Interviewer: The target is an HTH cro/C1-type domain-containing protein from Actinomycetes: MQNNHINRRKAFGARLRALRTTAGLTQERLAERAGFDRSFYVEVEHGKHSLLLDRVFDLADALDVDIVELFSSPEHN

The starting binder is a nanobody, numbered sequentially: QVQLVESGGGLVQSGDSLRLSCTASGRILPNYLDGWYRQAPGKRRELVADITPVGIKYYADSVKGRFTISRDNTKDTVYLQMNSLKPEDTAVYYCNATPIGSDTQYWGKGTQVTVSS

Folding the sequences together gives this model.
């Protein structure tokens, strides 16, 4: 059985990184904005954690995007 | 070399407004995060507000609705409009410019804001 949650977390992390870089934010600054520990945030970008829903909204707020943007496919550039 | 100079601090009464300015020399490119931090005696420095190169703004919960960050690229200046000031806003305010993709941060020397009750 394939564990699709690992792939989902990795896709989320990649999308998060794309939105952050497009917004012009460092990992440290986005973590500060969203109330994350910086090293924990870095692991989130690498797909290492399952987040509580409130923490996902905190990230969306810090990025100033609708939460649905965090679940879109990564941009091709 | 980027140098940042803050101005506009001072002593005011509760309920007053102040406008802080941070003027850059040595070029601020559009790829900088510009922001304001503050540090009260005995406390850690905290992010108050910042603005990304594309204009996405952030405010700490303690200042939302009272403070406004803005940037004028023609003057290489970042502003912090501080309304409805409270004694809890008393701190040294520092501007920060952080290039995207760099470990380098540029800091001003700070400007004191004191709000008496």

Designer: All structures and binding changes here come from computer predictions, not measurements.

Interviewer: The first design changes binder leucine 33 to phenylalanine and threonine 52 to serine. Leu33 rests against target Leu25 and Arg29; Thr52 touches target Ala23 and Leu25 and hydrogen-bonds to Ala23's backbone. Will the target be bound less tightly?

Designer: Yes, far less tightly, by prediction, with no reliable pose. The ring may crowd the site, or Thr52's methyl may be missed. The starting sequence remains our template.

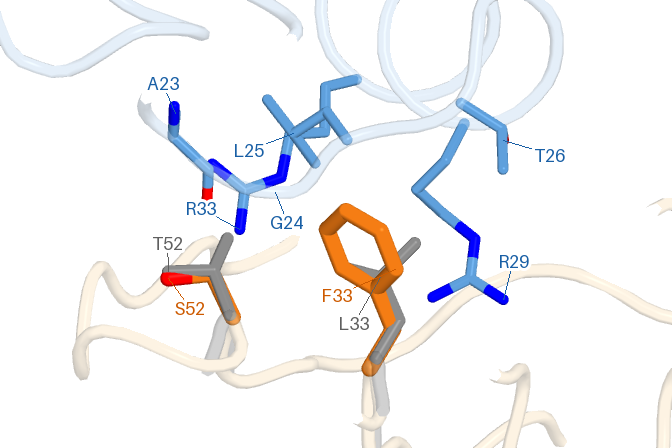
Leucine 33 to phenylalanine and threonine 52 to serine, overlaid on the template pose near target Ala23, Leu25 and Arg29, with old side chains gray, new ones orange and target residues blue. Dashes in these pictures mark polar contacts in a single prediction; only those that persist from model to model count as bonds in the text.

Interviewer: Take tyrosine 32 to leucine and isoleucine 100 to valine. Tyr32 has no consistent contact; Ile100 meets target Gly24. Does this enhance binding?

Designer: Yes, it enhances predicted binding and becomes the template. Val100 still meets Gly24 and Leu32 makes no lasting contact, so the contacts don't explain the gain.

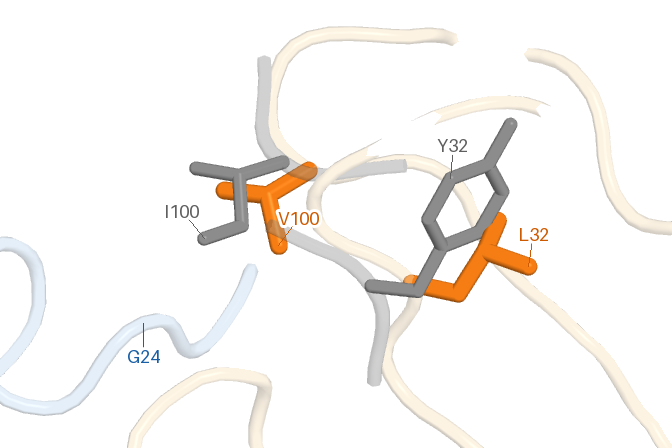
Tyrosine 32 to leucine and isoleucine 100 to valine, with target Gly24.

Interviewer: Aspartate 50 to glutamate, valine 54 to glutamine, glutamine 105 to tyrosine. Asp50 forms salt bridges with target Arg29 and Arg33, Val54 touches target Ala23, and Gln105 hydrogen-bonds to target Glu28. Keep or toss?

Designer: Toss; predicted binding worsens sharply and placement becomes uncertain. Glutamate keeps the charge but may overreach the arginines, though either other change could be responsible.

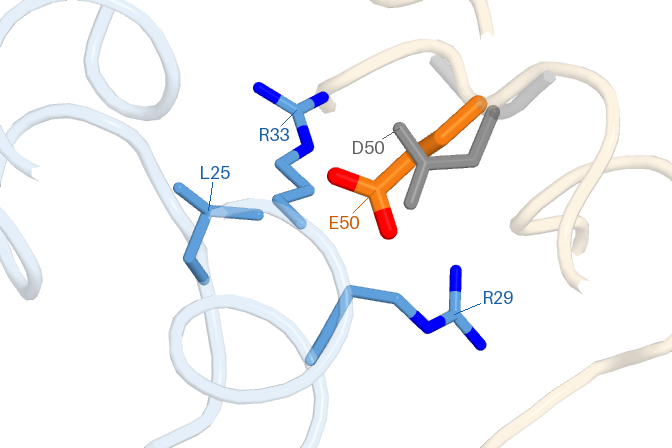
Aspartate 50 to glutamate, overlaid on the template pose near target Arg29 and Arg33.

Interviewer: Consider valine 54 to isoleucine and isoleucine 56 to tyrosine. Both existing residues touch target Ala23, and Ile56's backbone hydrogen-bonds to target Arg33. How does affinity change?

Designer: It probably falls a long way; no dependable pose emerges. Both replacements are larger, and space around Ala23 may be limited.

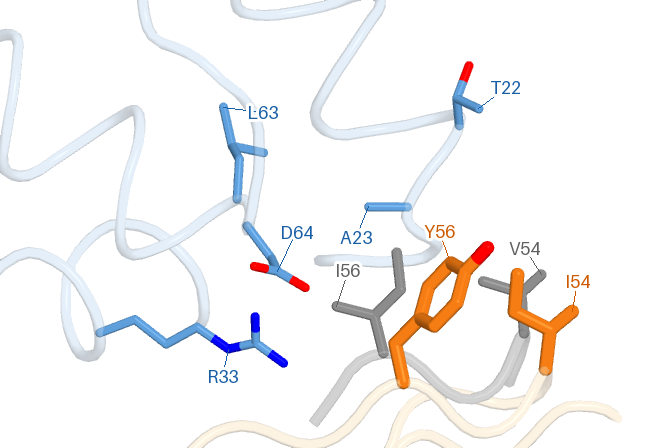
Valine 54 to isoleucine and isoleucine 56 to tyrosine, near target Ala23, Arg33 and Asp64.

Interviewer: Pro53 sits against target Gly24, and Tyr58 against target Arg33. Would proline 53 to leucine with tyrosine 58 to phenylalanine help or hurt?

Designer: Hurt, in the prediction, and the pose is unclear. Phenylalanine preserves the ring, so I suspect the lost proline, which may shape the CDR2 loop.

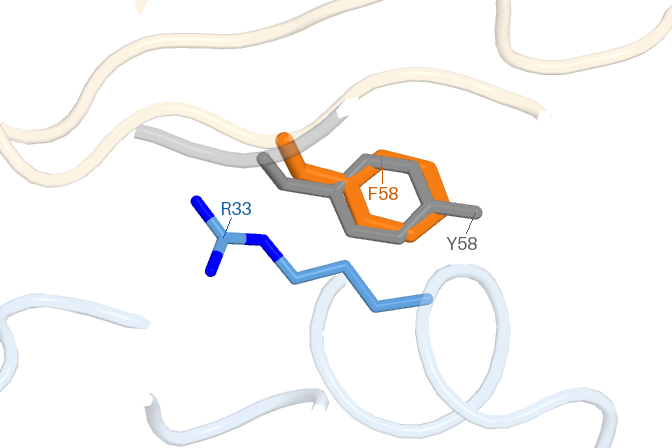
Tyrosine 58 to phenylalanine, beside target Arg33.

Interviewer: Now tyrosine 58 to phenylalanine comes with proline 30 to serine and aspartate 34 to threonine. Pro30 has no regular contact; Asp34 grazes target Arg29. Is the target held less tightly?

Designer: No, more tightly in the model, making this the template. Phe58 still lies against target Arg33, so the hydroxyl seems dispensable. Ser30 and Thr34 make no persistent contacts, and binder Thr98 loses a hydrogen bond to Arg29, leaving the gain unexplained.

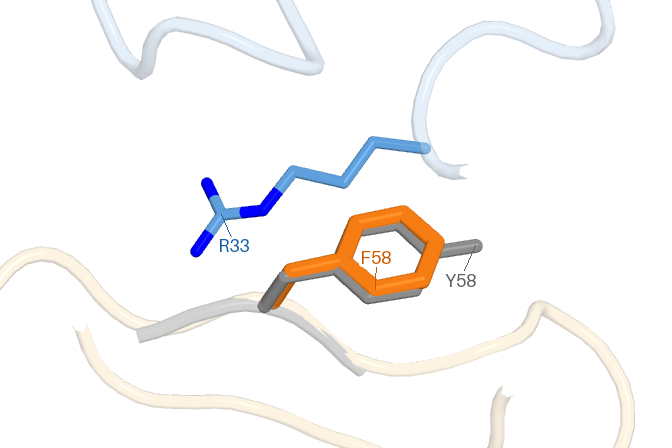
Tyrosine 58 to phenylalanine, with target Arg33.

Interviewer: Try aspartate 50 to glutamate with serine 102 to tyrosine. Asp50 pairs with both target arginines; Ser102 brushes target Thr26. Does binding improve?

Designer: No, predicted binding drops steeply, without a settled pose. Both Glu50 designs fare badly, suggesting that the acid's length matters, though Tyr102 could contribute.

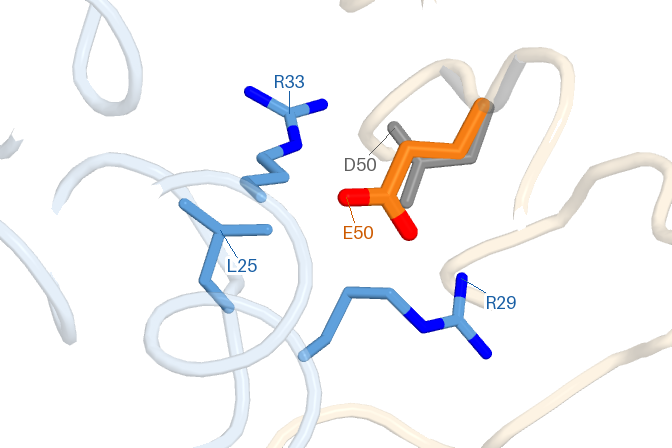
Aspartate 50 to glutamate, superposed on the template pose beside target Leu25, Arg29 and Arg33.

Interviewer: Aspartate 50 to alanine and threonine 52 to lysine, replacing the arginines' partner and the hydrogen bond to target Ala23. Keep or toss?

Designer: Toss; computed binding is much worse and the arrangement uncertain. Removing an acid and adding a positive charge near two arginines is probably unfavorable.

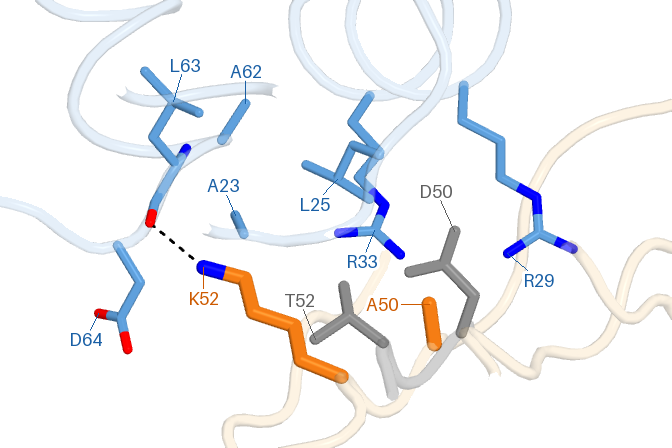
Aspartate 50 to alanine and threonine 52 to lysine, near target Ala23, Arg29 and Arg33.

Interviewer: What do proline 53 to isoleucine and isoleucine 56 to leucine do to affinity? The originals touch target Gly24 and Ala23, respectively.

Designer: They probably lower it. Ile53 loses Gly24. Leu56 keeps the backbone bond to target Arg33 but trades Ala23 for target Asp64. The loop seems to fit less closely.

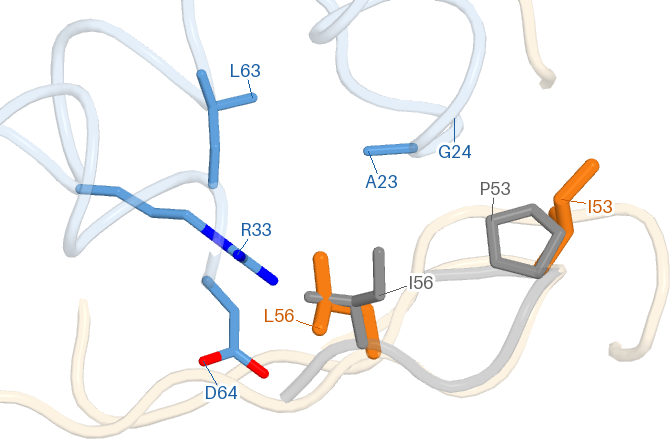
Proline 53 to isoleucine and isoleucine 56 to leucine, around target Ala23, Gly24, Arg33 and Asp64.

Interviewer: Binder Leu33 and Asp50 both contact target Arg29. Would leucine 33 to tryptophan with aspartate 50 to tyrosine help or hurt?

Designer: Hurt badly, the model says, and it cannot place the binder reliably. Aromatic rings can stack with arginine, but these probably crowd it while sacrificing the salt bridges.

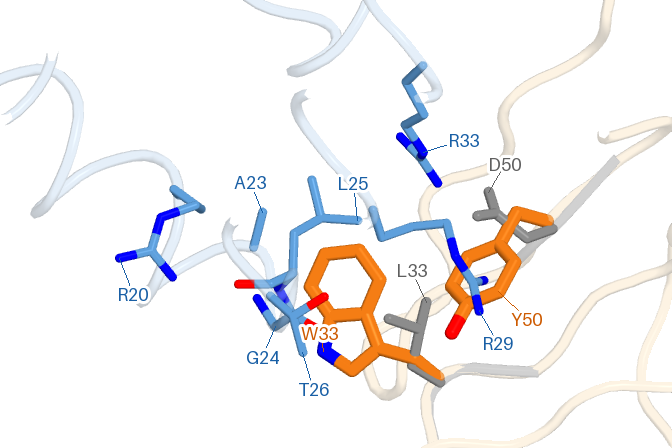
Leucine 33 to tryptophan and aspartate 50 to tyrosine, overlaid on the template pose near target Leu25, Arg29 and Arg33.

Interviewer: Take aspartate 50 to tryptophan and phenylalanine 58 to tryptophan, where both current residues contact target Arg33. Does binding weaken?

Designer: Yes, greatly, by prediction, with no trustworthy pose. Two bulky rings are unlikely to replace the acid's attraction to the arginines.

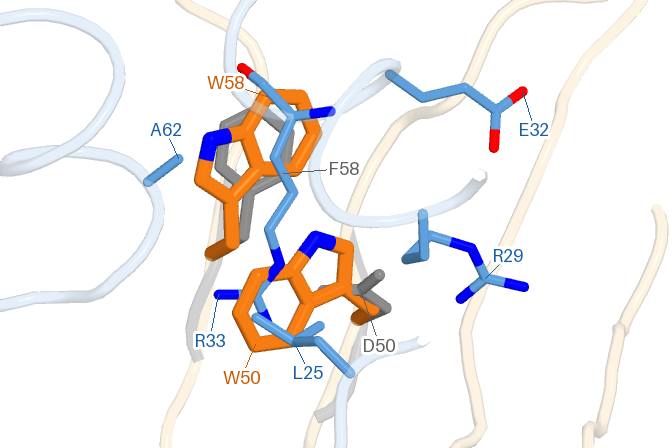
Tryptophans at binder positions 50 and 58, superposed on the template pose near target Arg29 and Arg33.

Interviewer: Ile51 and Lys57 only skim target Arg33. Does isoleucine 51 to tryptophan with lysine 57 to glutamate enhance binding?

Designer: No, it reduces predicted binding. Both replacements still only skim Arg33, so the added acid gains no salt bridge. The contacts don't account for the decline.

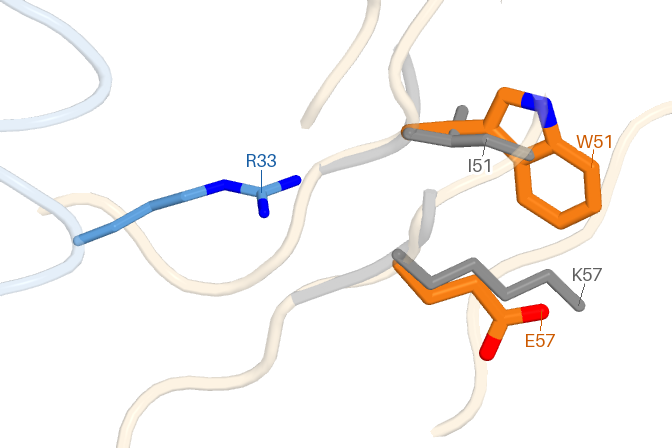
Isoleucine 51 to tryptophan and lysine 57 to glutamate, with target Arg33.

Interviewer: Lysine 57 to phenylalanine and phenylalanine 58 to aspartate. Lys57 is marginal, while Phe58 lies against target Arg33. Keep or toss?

Designer: Toss; modelled binding collapses and the pose is unresolved. Arg33 may need a flat ring at binder position 58 more than another acid.

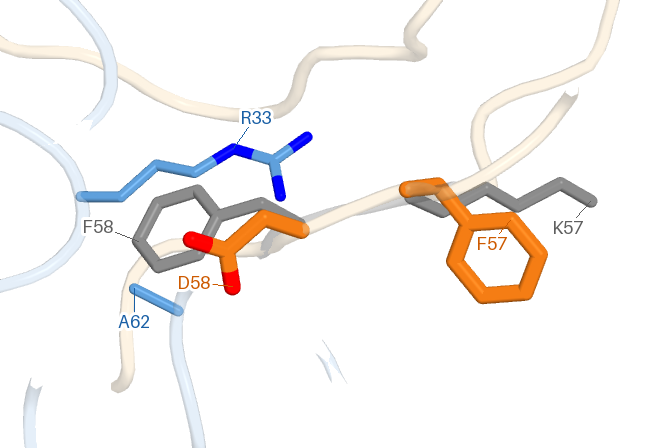
Lysine 57 to phenylalanine and phenylalanine 58 to aspartate, overlaid on the template pose near target Arg33 and Ala62.

Interviewer: How do isoleucine 56 to proline and phenylalanine 58 to tryptophan affect affinity? Ile56 touches target Ala23 and bonds to target Arg33, which Phe58 rests against.

Designer: They probably lower it a lot. Trp58 stays against Arg33, but Pro56 loses the backbone bond and Ala23. Binder Val54 also loses Ala23, and binder Tyr37 stops packing against target Arg29. Proline may distort the backbone, shifting the interface.

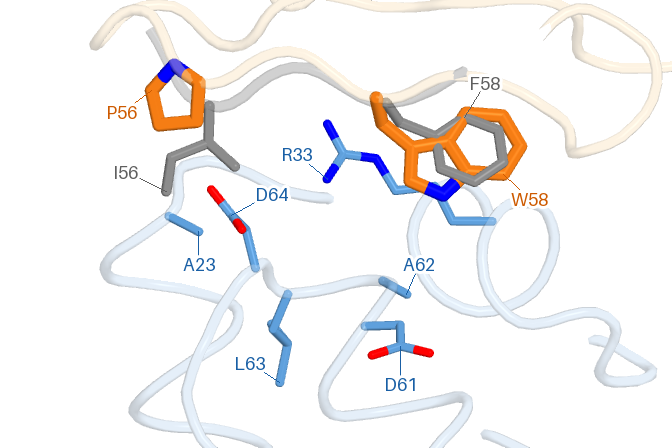
Isoleucine 56 to proline and phenylalanine 58 to tryptophan, near target Ala23 and Arg33.

Interviewer: Next come aspartate 50 to valine, isoleucine 56 to methionine and threonine 98 to leucine. Asp50 holds the arginines, Ile56 meets target Ala23 and Arg33, and Thr98 grazes target Thr26 and Arg29. Help or hurt?

Designer: Hurt severely, as computed, with no clear docking position. Valine cannot form salt bridges, a likely cause, though the changes aren't separable.

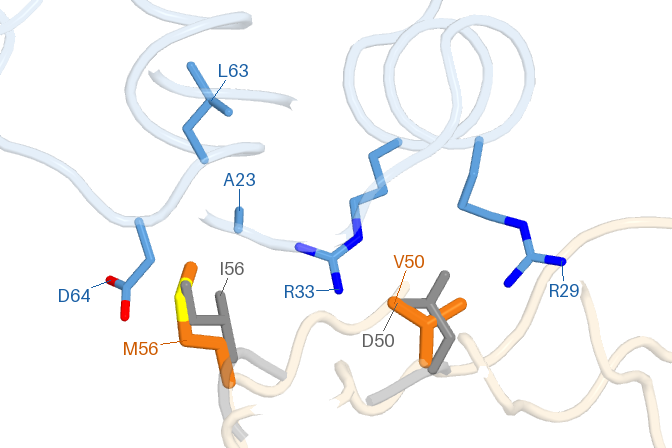
Aspartate 50 to valine and isoleucine 56 to methionine, superposed on the template pose near target Ala23, Arg29 and Arg33.

Interviewer: Binder Leu33 and Thr52 both touch target Leu25. Is binding looser after leucine 33 to valine and threonine 52 to tyrosine?

Designer: Yes, predicted binding is far looser and the pose doubtful. Valine may fall short of Leu25, while tyrosine probably cannot reproduce threonine's close hydrogen bond to target Ala23.

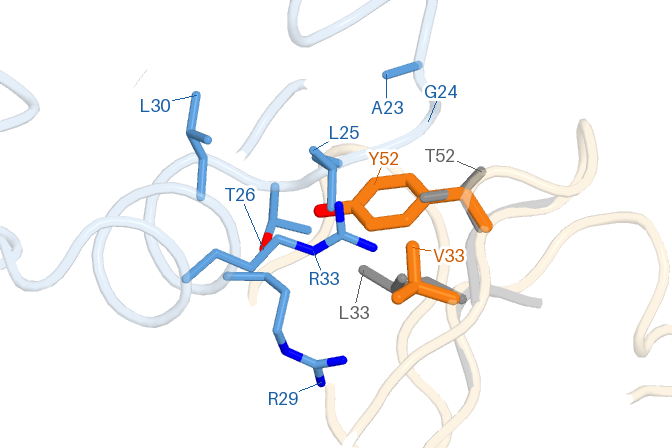
Leucine 33 to valine and threonine 52 to tyrosine, overlaid on the template pose near target Ala23, Leu25 and Arg29.

Interviewer: Ile28 has no stable contact, and Thr98 brushes target Thr26 and Arg29. Does isoleucine 28 to alanine with threonine 98 to valine enhance binding?

Designer: Yes, predicted binding improves, and this becomes the template. Valine resembles threonine in shape and makes the same light contacts; Ala28 makes no consistent ones. The contacts reveal no reason for the gain.

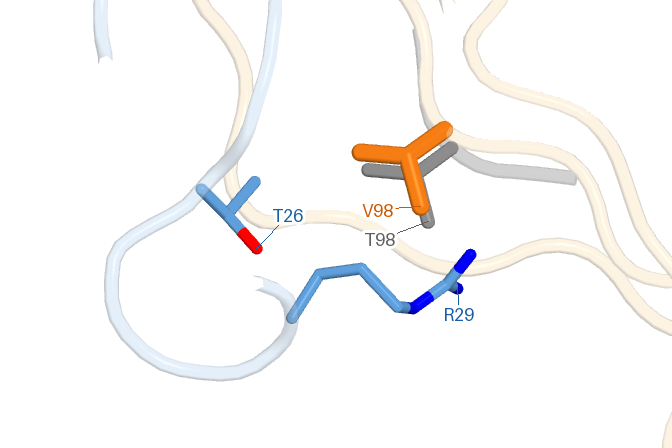
Threonine 98 to valine, beside target Thr26 and Arg29.

Interviewer: Leucine 33 to phenylalanine, valine 54 to serine, isoleucine 56 to methionine. Leu33 meets target Leu25 and Arg29; the others flank target Ala23. Keep or toss?

Designer: Toss; expected binding is much worse, with no convincing pose. Both Phe33 designs fare poorly, consistent with crowding, but packing around Ala23 may suffer too.

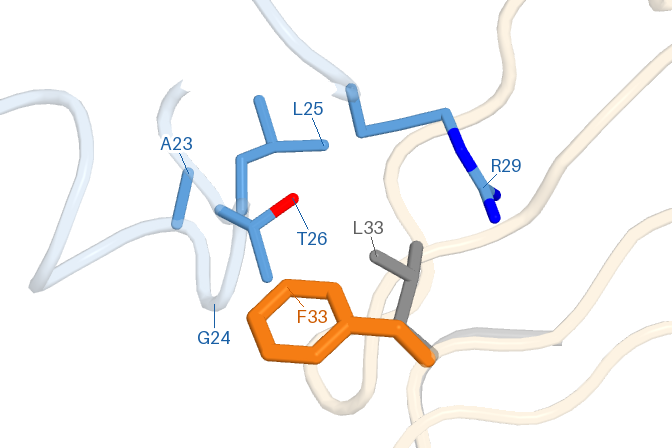
Leucine 33 to phenylalanine, superposed on the template pose near target Leu25 and Arg29.

Interviewer: Consider aspartate 50 to glycine, asparagine 96 to valine and serine 102 to asparagine. Asp50 and Asn96 both bond to target Arg29; Ser102 grazes target Thr26. How does affinity change?

Designer: It probably plummets, and the binder's position is uncertain. Arg29 loses two polar partners at once, which plausibly explains it.

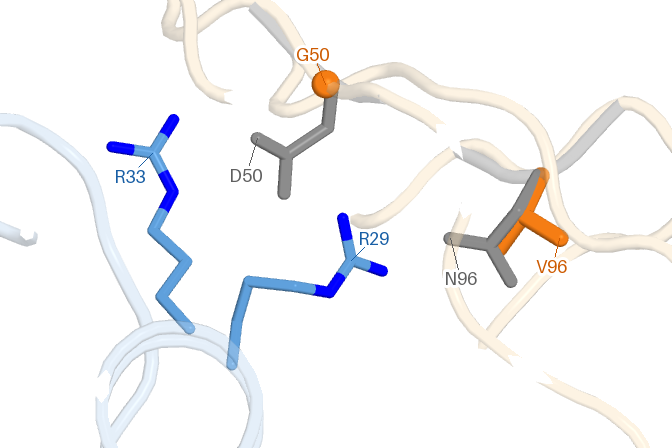
Aspartate 50 to glycine and asparagine 96 to valine, overlaid on the template pose near target Arg29 and Arg33.

Interviewer: Which design is best overall?

Designer: The template carrying Ala28, Ser30, Leu32, Thr34, Phe58, Val98 and Val100. It is predicted to bind far better than the start, with a moderately confident interface: QVQLVESGGGLVQSGDSLRLSCTASGRALSNLLTGWYRQAPGKRRELVADITPVGIKFYADSVKGRFTISRDNTKDTVYLQMNSLKPEDTAVYYCNAVPVGSDTQYWGKGTQVTVSS

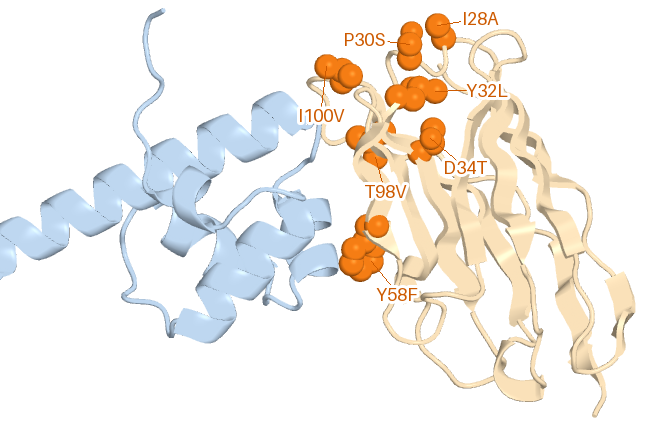
The final complex, with the target pale blue, the binder pale orange and changed side chains as orange spheres.

Interviewer: What does this target want from a binder?

Designer: The predictions favor a short acid at binder position 50, bridging target Arg29 and Arg33. Binder Tyr37 and Asn96 add hydrogen bonds to Arg29, while binder Leu33 and Leu47 pack against it. Target Arg33 suits a phenyl ring at position 58 and a backbone bond from Ile56. Target Ala23, Gly24 and Leu25 suit the binder's compact Thr52, Pro53, Val54 and Ile56. Binder Tyr37 and Gln105 also hydrogen-bond to target Glu32 and Glu28, respectively.

The predictions argue against replacing Asp50, resizing binder Leu33, or altering those compact CDR2 residues. Gains come with peripheral or conservative changes that preserve this core. Because every design combines changes, each position's preference remains an inference.